Effects of single edits on an antibody Fv designed against an archaeal MoaD/ThiS family protein

The target is a MoaD/ThiS family protein from an uncultured archaeon.

Target sequence: MERNGTRETGRPGRPDIRLDGRKTAVVGRPGSVRELLALLKISPQEALVRVDGKIRPDGFGLAGAKKVEIIRVVFGG

Starting Fv, with the heavy and light chains each numbered sequentially: VH: QVQLVQSGGGVVQPGRSLKLSCLASGYTFDLYNMNWVKQRPGRGLEWIGRIRPSNGETHYNQDFKDRFTISRDKSKNTLYLQMNSLRPEDTAVYYCARDTVTGLADWGQGTLVTVSS VL: DIQMTQSPSTLSASVGDRVTITCKASENIDEILSWYQQKPGKAPKLLIYGASSLETGVPSRFSGSGSGTDFTLTISSLQPDDFATYYCGQEYSETDTFGQGTKVEVK

All structures and outcomes described here come from computational prediction, and none has been measured in an experiment.

The first variant, light Ser93Asp in CDR-L3, is predicted to be neutral. The backbone at this position keeps its hydrogen bond to target Arg29, and the aspartate adds packing and a salt bridge with target Arg11. Light Ile2 and Glu27 also engage that arginine. Exposed charge pairs compete with water, which may explain why these additions bring no gain. The starting design remains the template, the best design so far and the basis for the next edit.

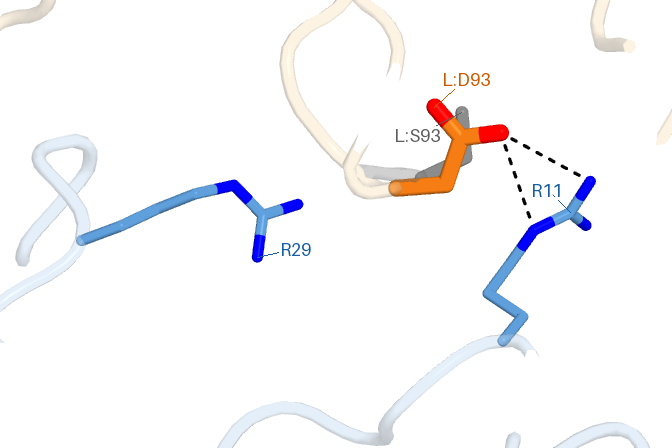
Light Ser93Asp with target Arg11 and Arg29, showing the old side chain in gray, the new one in orange and the target residues in blue. Each close-up shows one of several predicted models, with close polar atoms joined by dashes; the description keeps to bonds found in a majority of the models.

Light Glu91Gln, in the same loop, is predicted to be beneficial. Like the glutamate, the glutamine packs against target Val27 and hydrogen-bonds through its backbone to target Arg14, although the bond to target Arg29 is lost. The glutamate forms no salt bridge, so a neutral amide of similar size probably sits more easily beside the hydrophobic valine. This variant becomes the template.

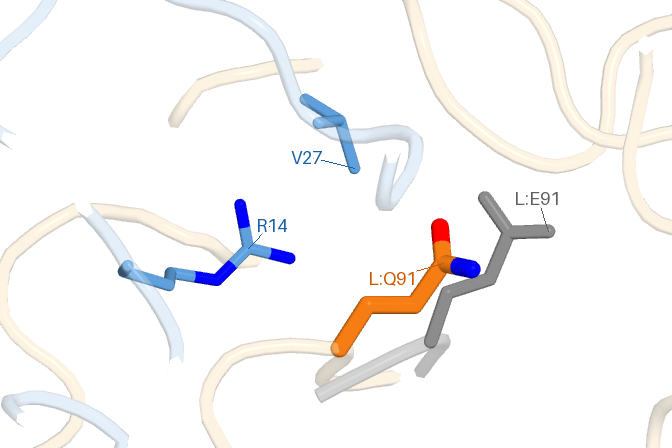
Light Glu91Gln with target Arg14 and Val27.

Heavy Asn33Ser, in CDR-H1, comes out far behind in the prediction. The asparagine donates a hydrogen bond to the backbone of target Arg29, whereas the shorter serine makes no consistent contact. Heavy Asp99 also stops packing against target Gly28. The amide appears to help anchor this target loop, and the template keeps it.

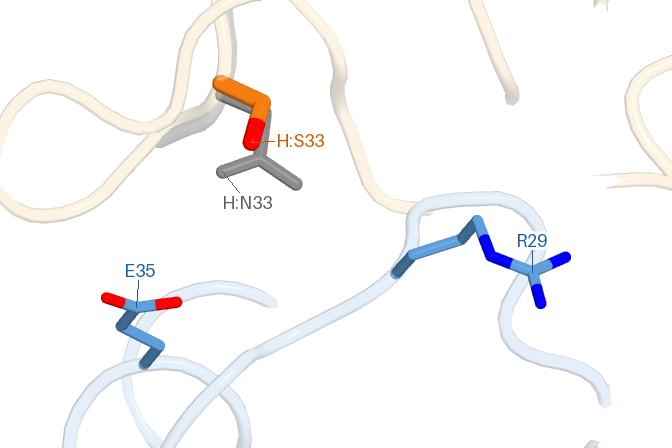
Heavy Asn33Ser with target Arg29 and Glu35.

In CDR-H3, heavy Thr102Glu is predicted to be strongly deleterious and is discarded. Both side chains only graze target Val27, so the contacts do not explain the loss. A longer, charged residue may fit poorly next to heavy Thr100 and Val101, which pair with the target backbone.

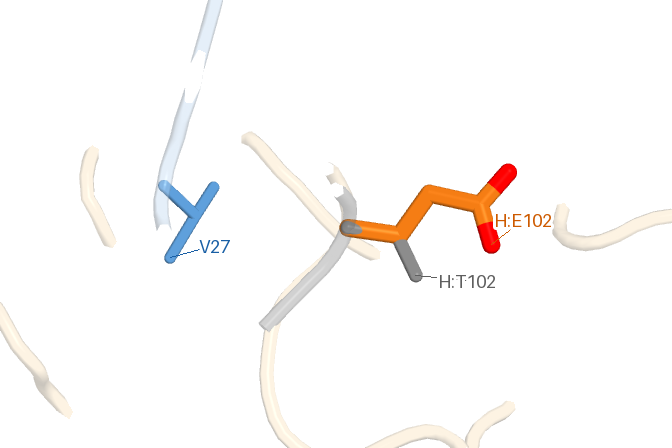
Heavy Thr102Glu with target Val27.

Heavy Asn33Glu is predicted to be highly damaging and is also dropped. The variant has no reliably modelled binding position, so its contacts cannot be interpreted. A carboxylate cannot normally donate the hydrogen bond that asparagine offers the backbone of target Arg29. With the serine result, this suggests that both reach and donor chemistry matter here.

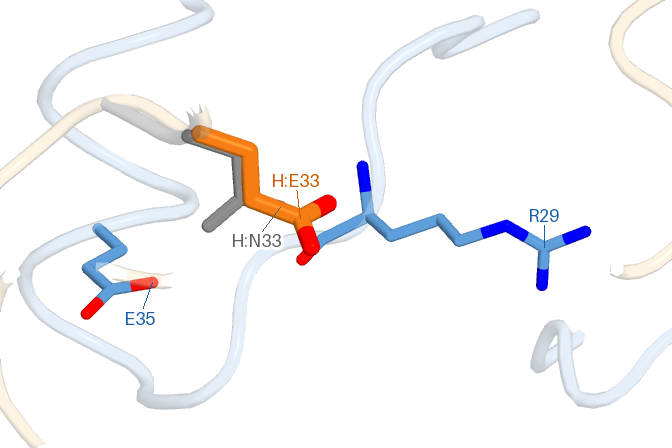
Heavy Asn33Glu with target Arg29 and Glu35.

The prediction puts heavy Thr102Phe far behind the template, which stays unchanged. Threonine sits at the fringe of target Val27, and with phenylalanine in its place the complex cannot be modelled with confidence. Since an uncharged ring and an acid both fare badly, limited space or a changed loop shape is a likelier cause than charge alone.

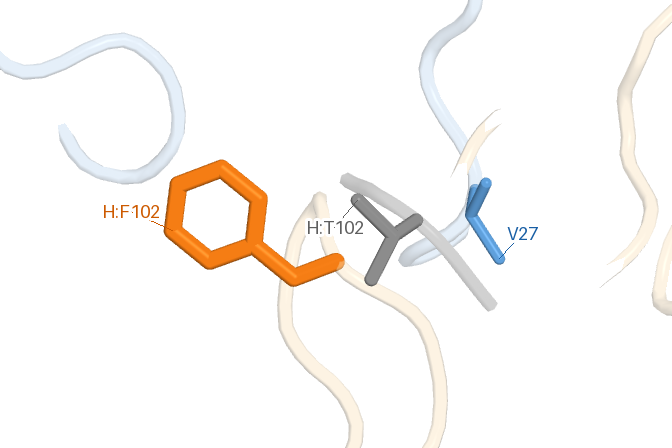
Heavy Thr102Phe with target Val27.

Light Ser93Glu is predicted to be tolerated, without a gain, and is not retained. The hydrogen bond to target Arg29 persists and the glutamate adds no contact. Serine, aspartate and glutamate perform alike, consistent with a position that contributes mainly through its backbone.

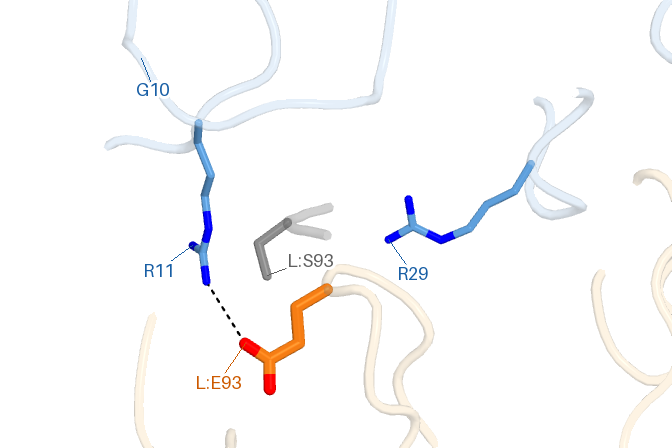
Light Ser93Glu with target Gly10, Arg11 and Arg29.

Heavy Tyr32Phe, in CDR-H1, comes out ahead in the prediction. Removing the hydroxyl eliminates a hydrogen bond to the backbone of target Ala38, but the ring still packs against Ala38 and Leu39 in the target helix. This nonpolar patch seems to suit a plain ring, perhaps because the bond does not repay the cost of stripping water from the hydroxyl. The edit joins light Gln91 in the template.

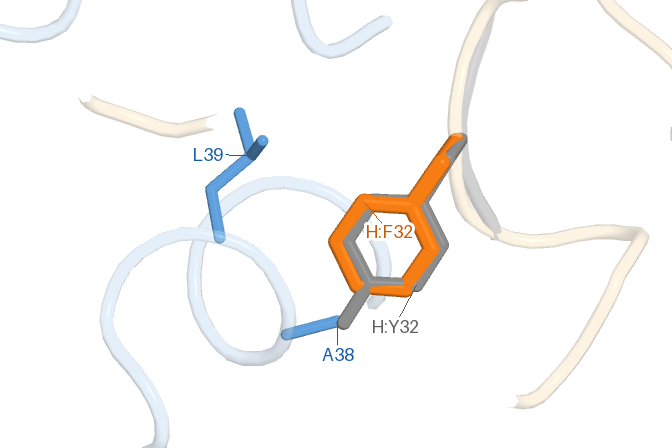
Heavy Tyr32Phe with target Ala38 and Leu39.

At the adjacent position, heavy Leu31Tyr is predicted to be deleterious. Tyrosine packs against the same helical residues as leucine, target Arg34 and Ala38, and heavy Arg52 gains a hydrogen bond to the backbone of target Arg29. The contacts give no clear reason for the decline, though the larger, flat side chain may match the helix surface less well. Leucine stays.

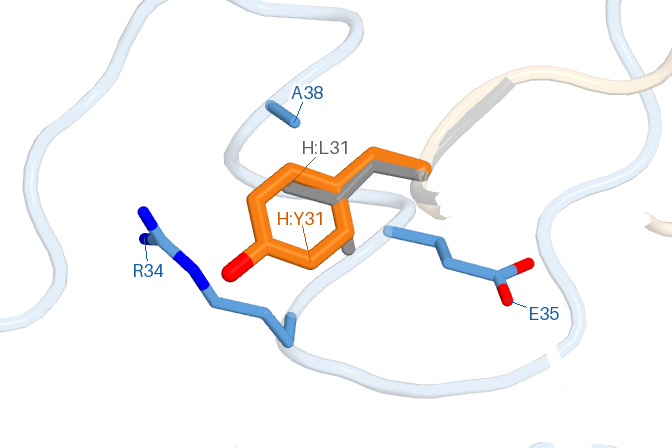
Heavy Leu31Tyr with target Arg34, Glu35 and Ala38.

Heavy Asp99Phe, in CDR-H3, also comes out behind in the prediction and is set aside. The aspartate packs only against target Gly28, while the ring spreads over target Val27, Gly28 and Arg29. Heavy Arg52 again bonds to the backbone of that arginine. Broader contact is therefore no guarantee of improvement, and a wholly nonpolar group may be a poor replacement here.

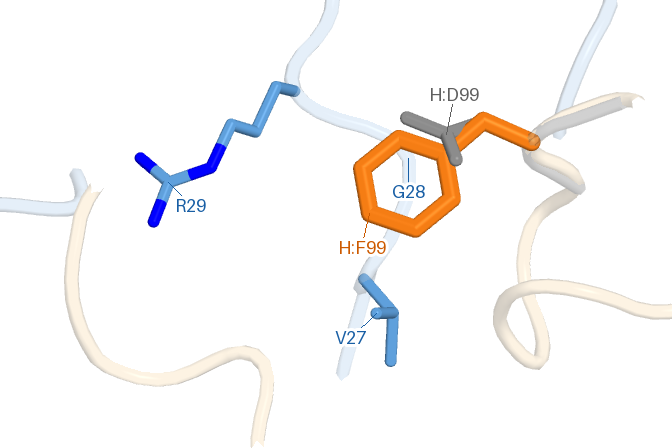
Heavy Asp99Phe with target Val27, Gly28 and Arg29, with the old binder superimposed on the new pose.

Heavy Thr102Gln is predicted to be damaging, so threonine is kept. Glutamine has the same marginal contact with target Val27, while light Ile32 shifts its packing from target Arg14 to Val27. All three replacements at heavy 102 are larger than threonine and lack its branch next to the backbone. This points to a role in shaping or fitting CDR-H3 more than in direct contact.

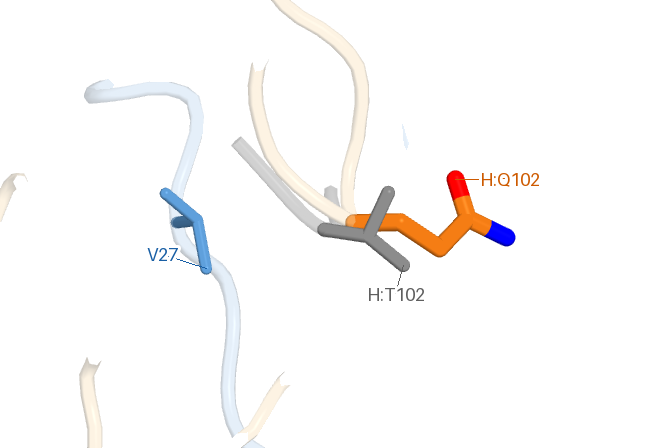
Heavy Thr102Gln with target Val27.

Light Glu94Trp, in CDR-L3, is predicted to be advantageous. The glutamate makes only glancing contact with target Arg29, despite their opposite charges. Tryptophan packs against both that arginine and target Pro12. Its broad indole is well suited to a proline ring and a long arginine side chain, and this new packing probably accounts for the gain. The variant becomes the template, now carrying light Gln91, light Trp94 and heavy Phe32.

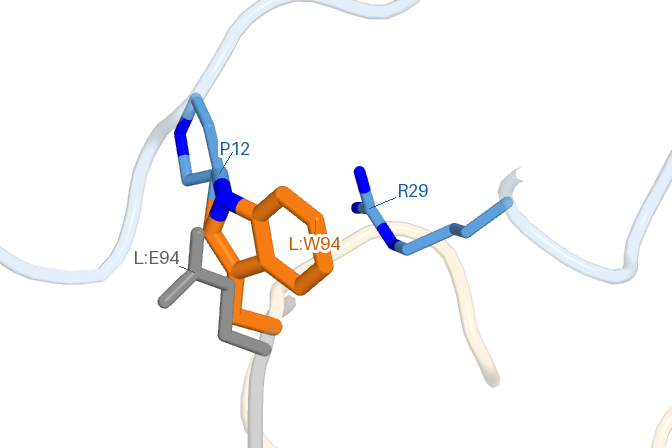
Light Glu94Trp with target Pro12 and Arg29.

For light Tyr92Trp, the predicted effect is neutral. In the current template, the tyrosine contributes just a hydrogen bond from its backbone to target Arg29. Tryptophan preserves this and adds packing against target Pro12 and Arg14. The extra surface may offer little with light Trp94 already against the proline, and the edit is not carried forward.

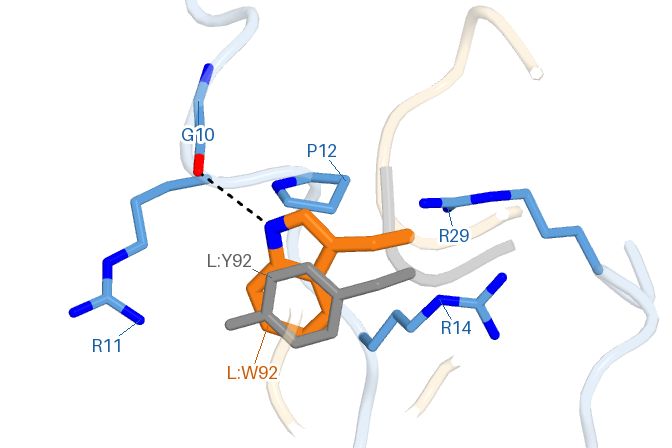
Light Tyr92Trp with target Gly10, Arg11, Pro12, Arg14 and Arg29.

Heavy Arg52Pro, in CDR-H2, is predicted to be severely deleterious. The arginine packs against target Gly31 and forms a salt bridge with target Glu35, whereas proline scarcely reaches either. The Fv shifts on the target, and new contacts from heavy Pro53 and Ser54 to that glutamate do not compensate. Both the lost charge pair and the constraint of consecutive prolines could contribute. The template retains arginine.

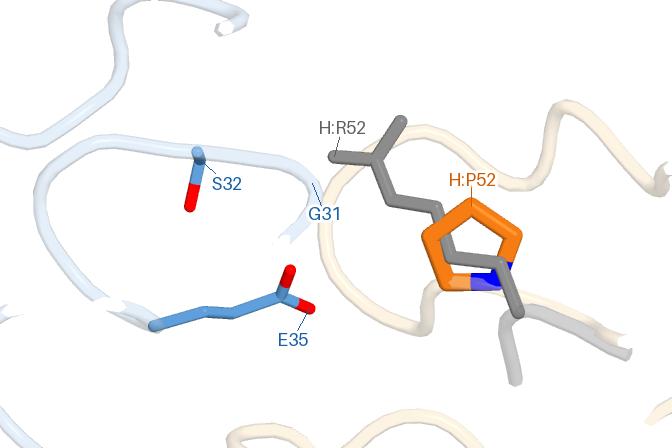
Heavy Arg52Pro with target Gly31, Ser32 and Glu35.

Heavy Asp99Tyr comes out level with the template in the prediction and is not adopted. Tyrosine extends the packing from target Gly28 to Arg29. Elsewhere, heavy Arg52 packs against target Glu35, light Asp30 pairs with target Arg11, and the light Gln91 backbone bonds to target Arg29. The hydroxyl may preserve useful polarity that phenylalanine lacks, but the two rings were tested on different templates, so this reading is tentative.

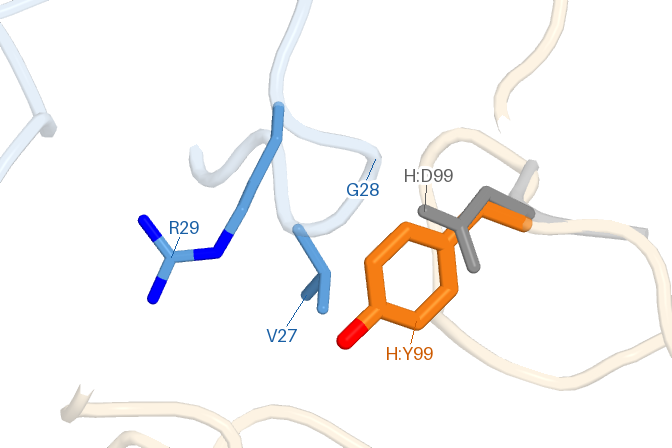
Heavy Asp99Tyr with target Val27, Gly28 and Arg29.

Light Tyr92Asp is predicted to be neutral and leaves the template unchanged. The backbone bond to target Arg29 survives, the aspartate forms salt bridges with target Arg11 and Arg14, and the backbone of light Asn28 also bonds to target Arg11. As at light 93, added charge pairing with this target loop brings no net benefit. Tolerance of both a large ring and a small acid suggests that the backbone is what counts.

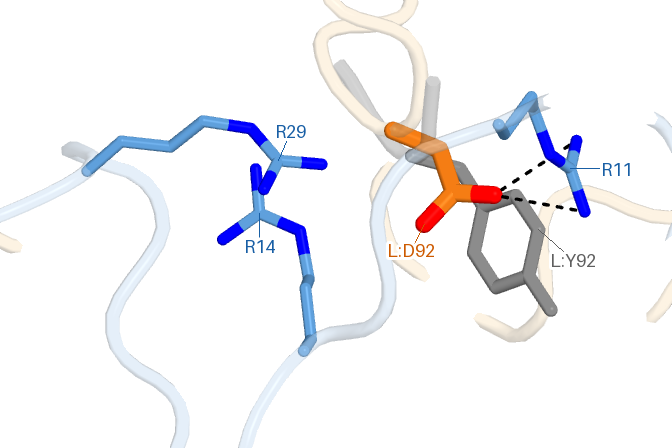
Light Tyr92Asp with target Arg11, Arg14 and Arg29.

The best design overall carries heavy Tyr32Phe + light Glu91Gln + light Glu94Trp. It comes out far ahead of the starting Fv in the prediction, and its interface is modelled with confidence.

Final sequence: VH: QVQLVQSGGGVVQPGRSLKLSCLASGYTFDLFNMNWVKQRPGRGLEWIGRIRPSNGETHYNQDFKDRFTISRDKSKNTLYLQMNSLRPEDTAVYYCARDTVTGLADWGQGTLVTVSS VL: DIQMTQSPSTLSASVGDRVTITCKASENIDEILSWYQQKPGKAPKLLIYGASSLETGVPSRFSGSGSGTDFTLTISSLQPDDFATYYCGQQYSWTDTFGQGTKVEVK

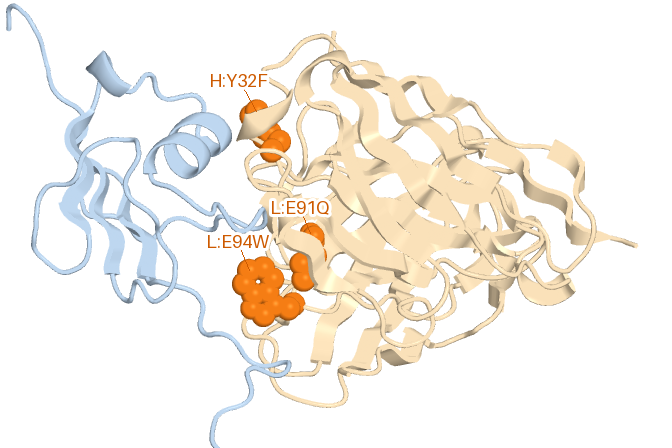
The whole final complex, with the target in pale blue, the binder in pale orange and the side chains that differ from the start as orange spheres.

The predictions favor a binder that holds the target loop from Val26 to Arg29 through its backbone. Heavy Thr100 and Val101 pair with target Gly28 and Val27, contacts that were not tested by editing, and heavy 33 needs the amide of asparagine to reach the backbone of target Arg29. Against the target helix, the preferred residues are leucine at heavy 31, a plain aromatic ring at heavy 32 for target Ala38 and Leu39, and arginine at heavy 52 for target Glu35. In the light chain, the predictions favor neutral glutamine at 91 beside target Val27 and a large aromatic at 94 against target Pro12 and Arg29.

The edits to avoid on this evidence are serine or glutamate at heavy 33, larger side chains at heavy 102, proline at heavy 52, tyrosine at heavy 31 and phenylalanine at heavy 99. Light 92 and 93 accept varied side chains, but extra acids there are not predicted to help. Although this face of the target is rich in arginine, the predictions favor well-placed neutral and aromatic groups over additional negative charge.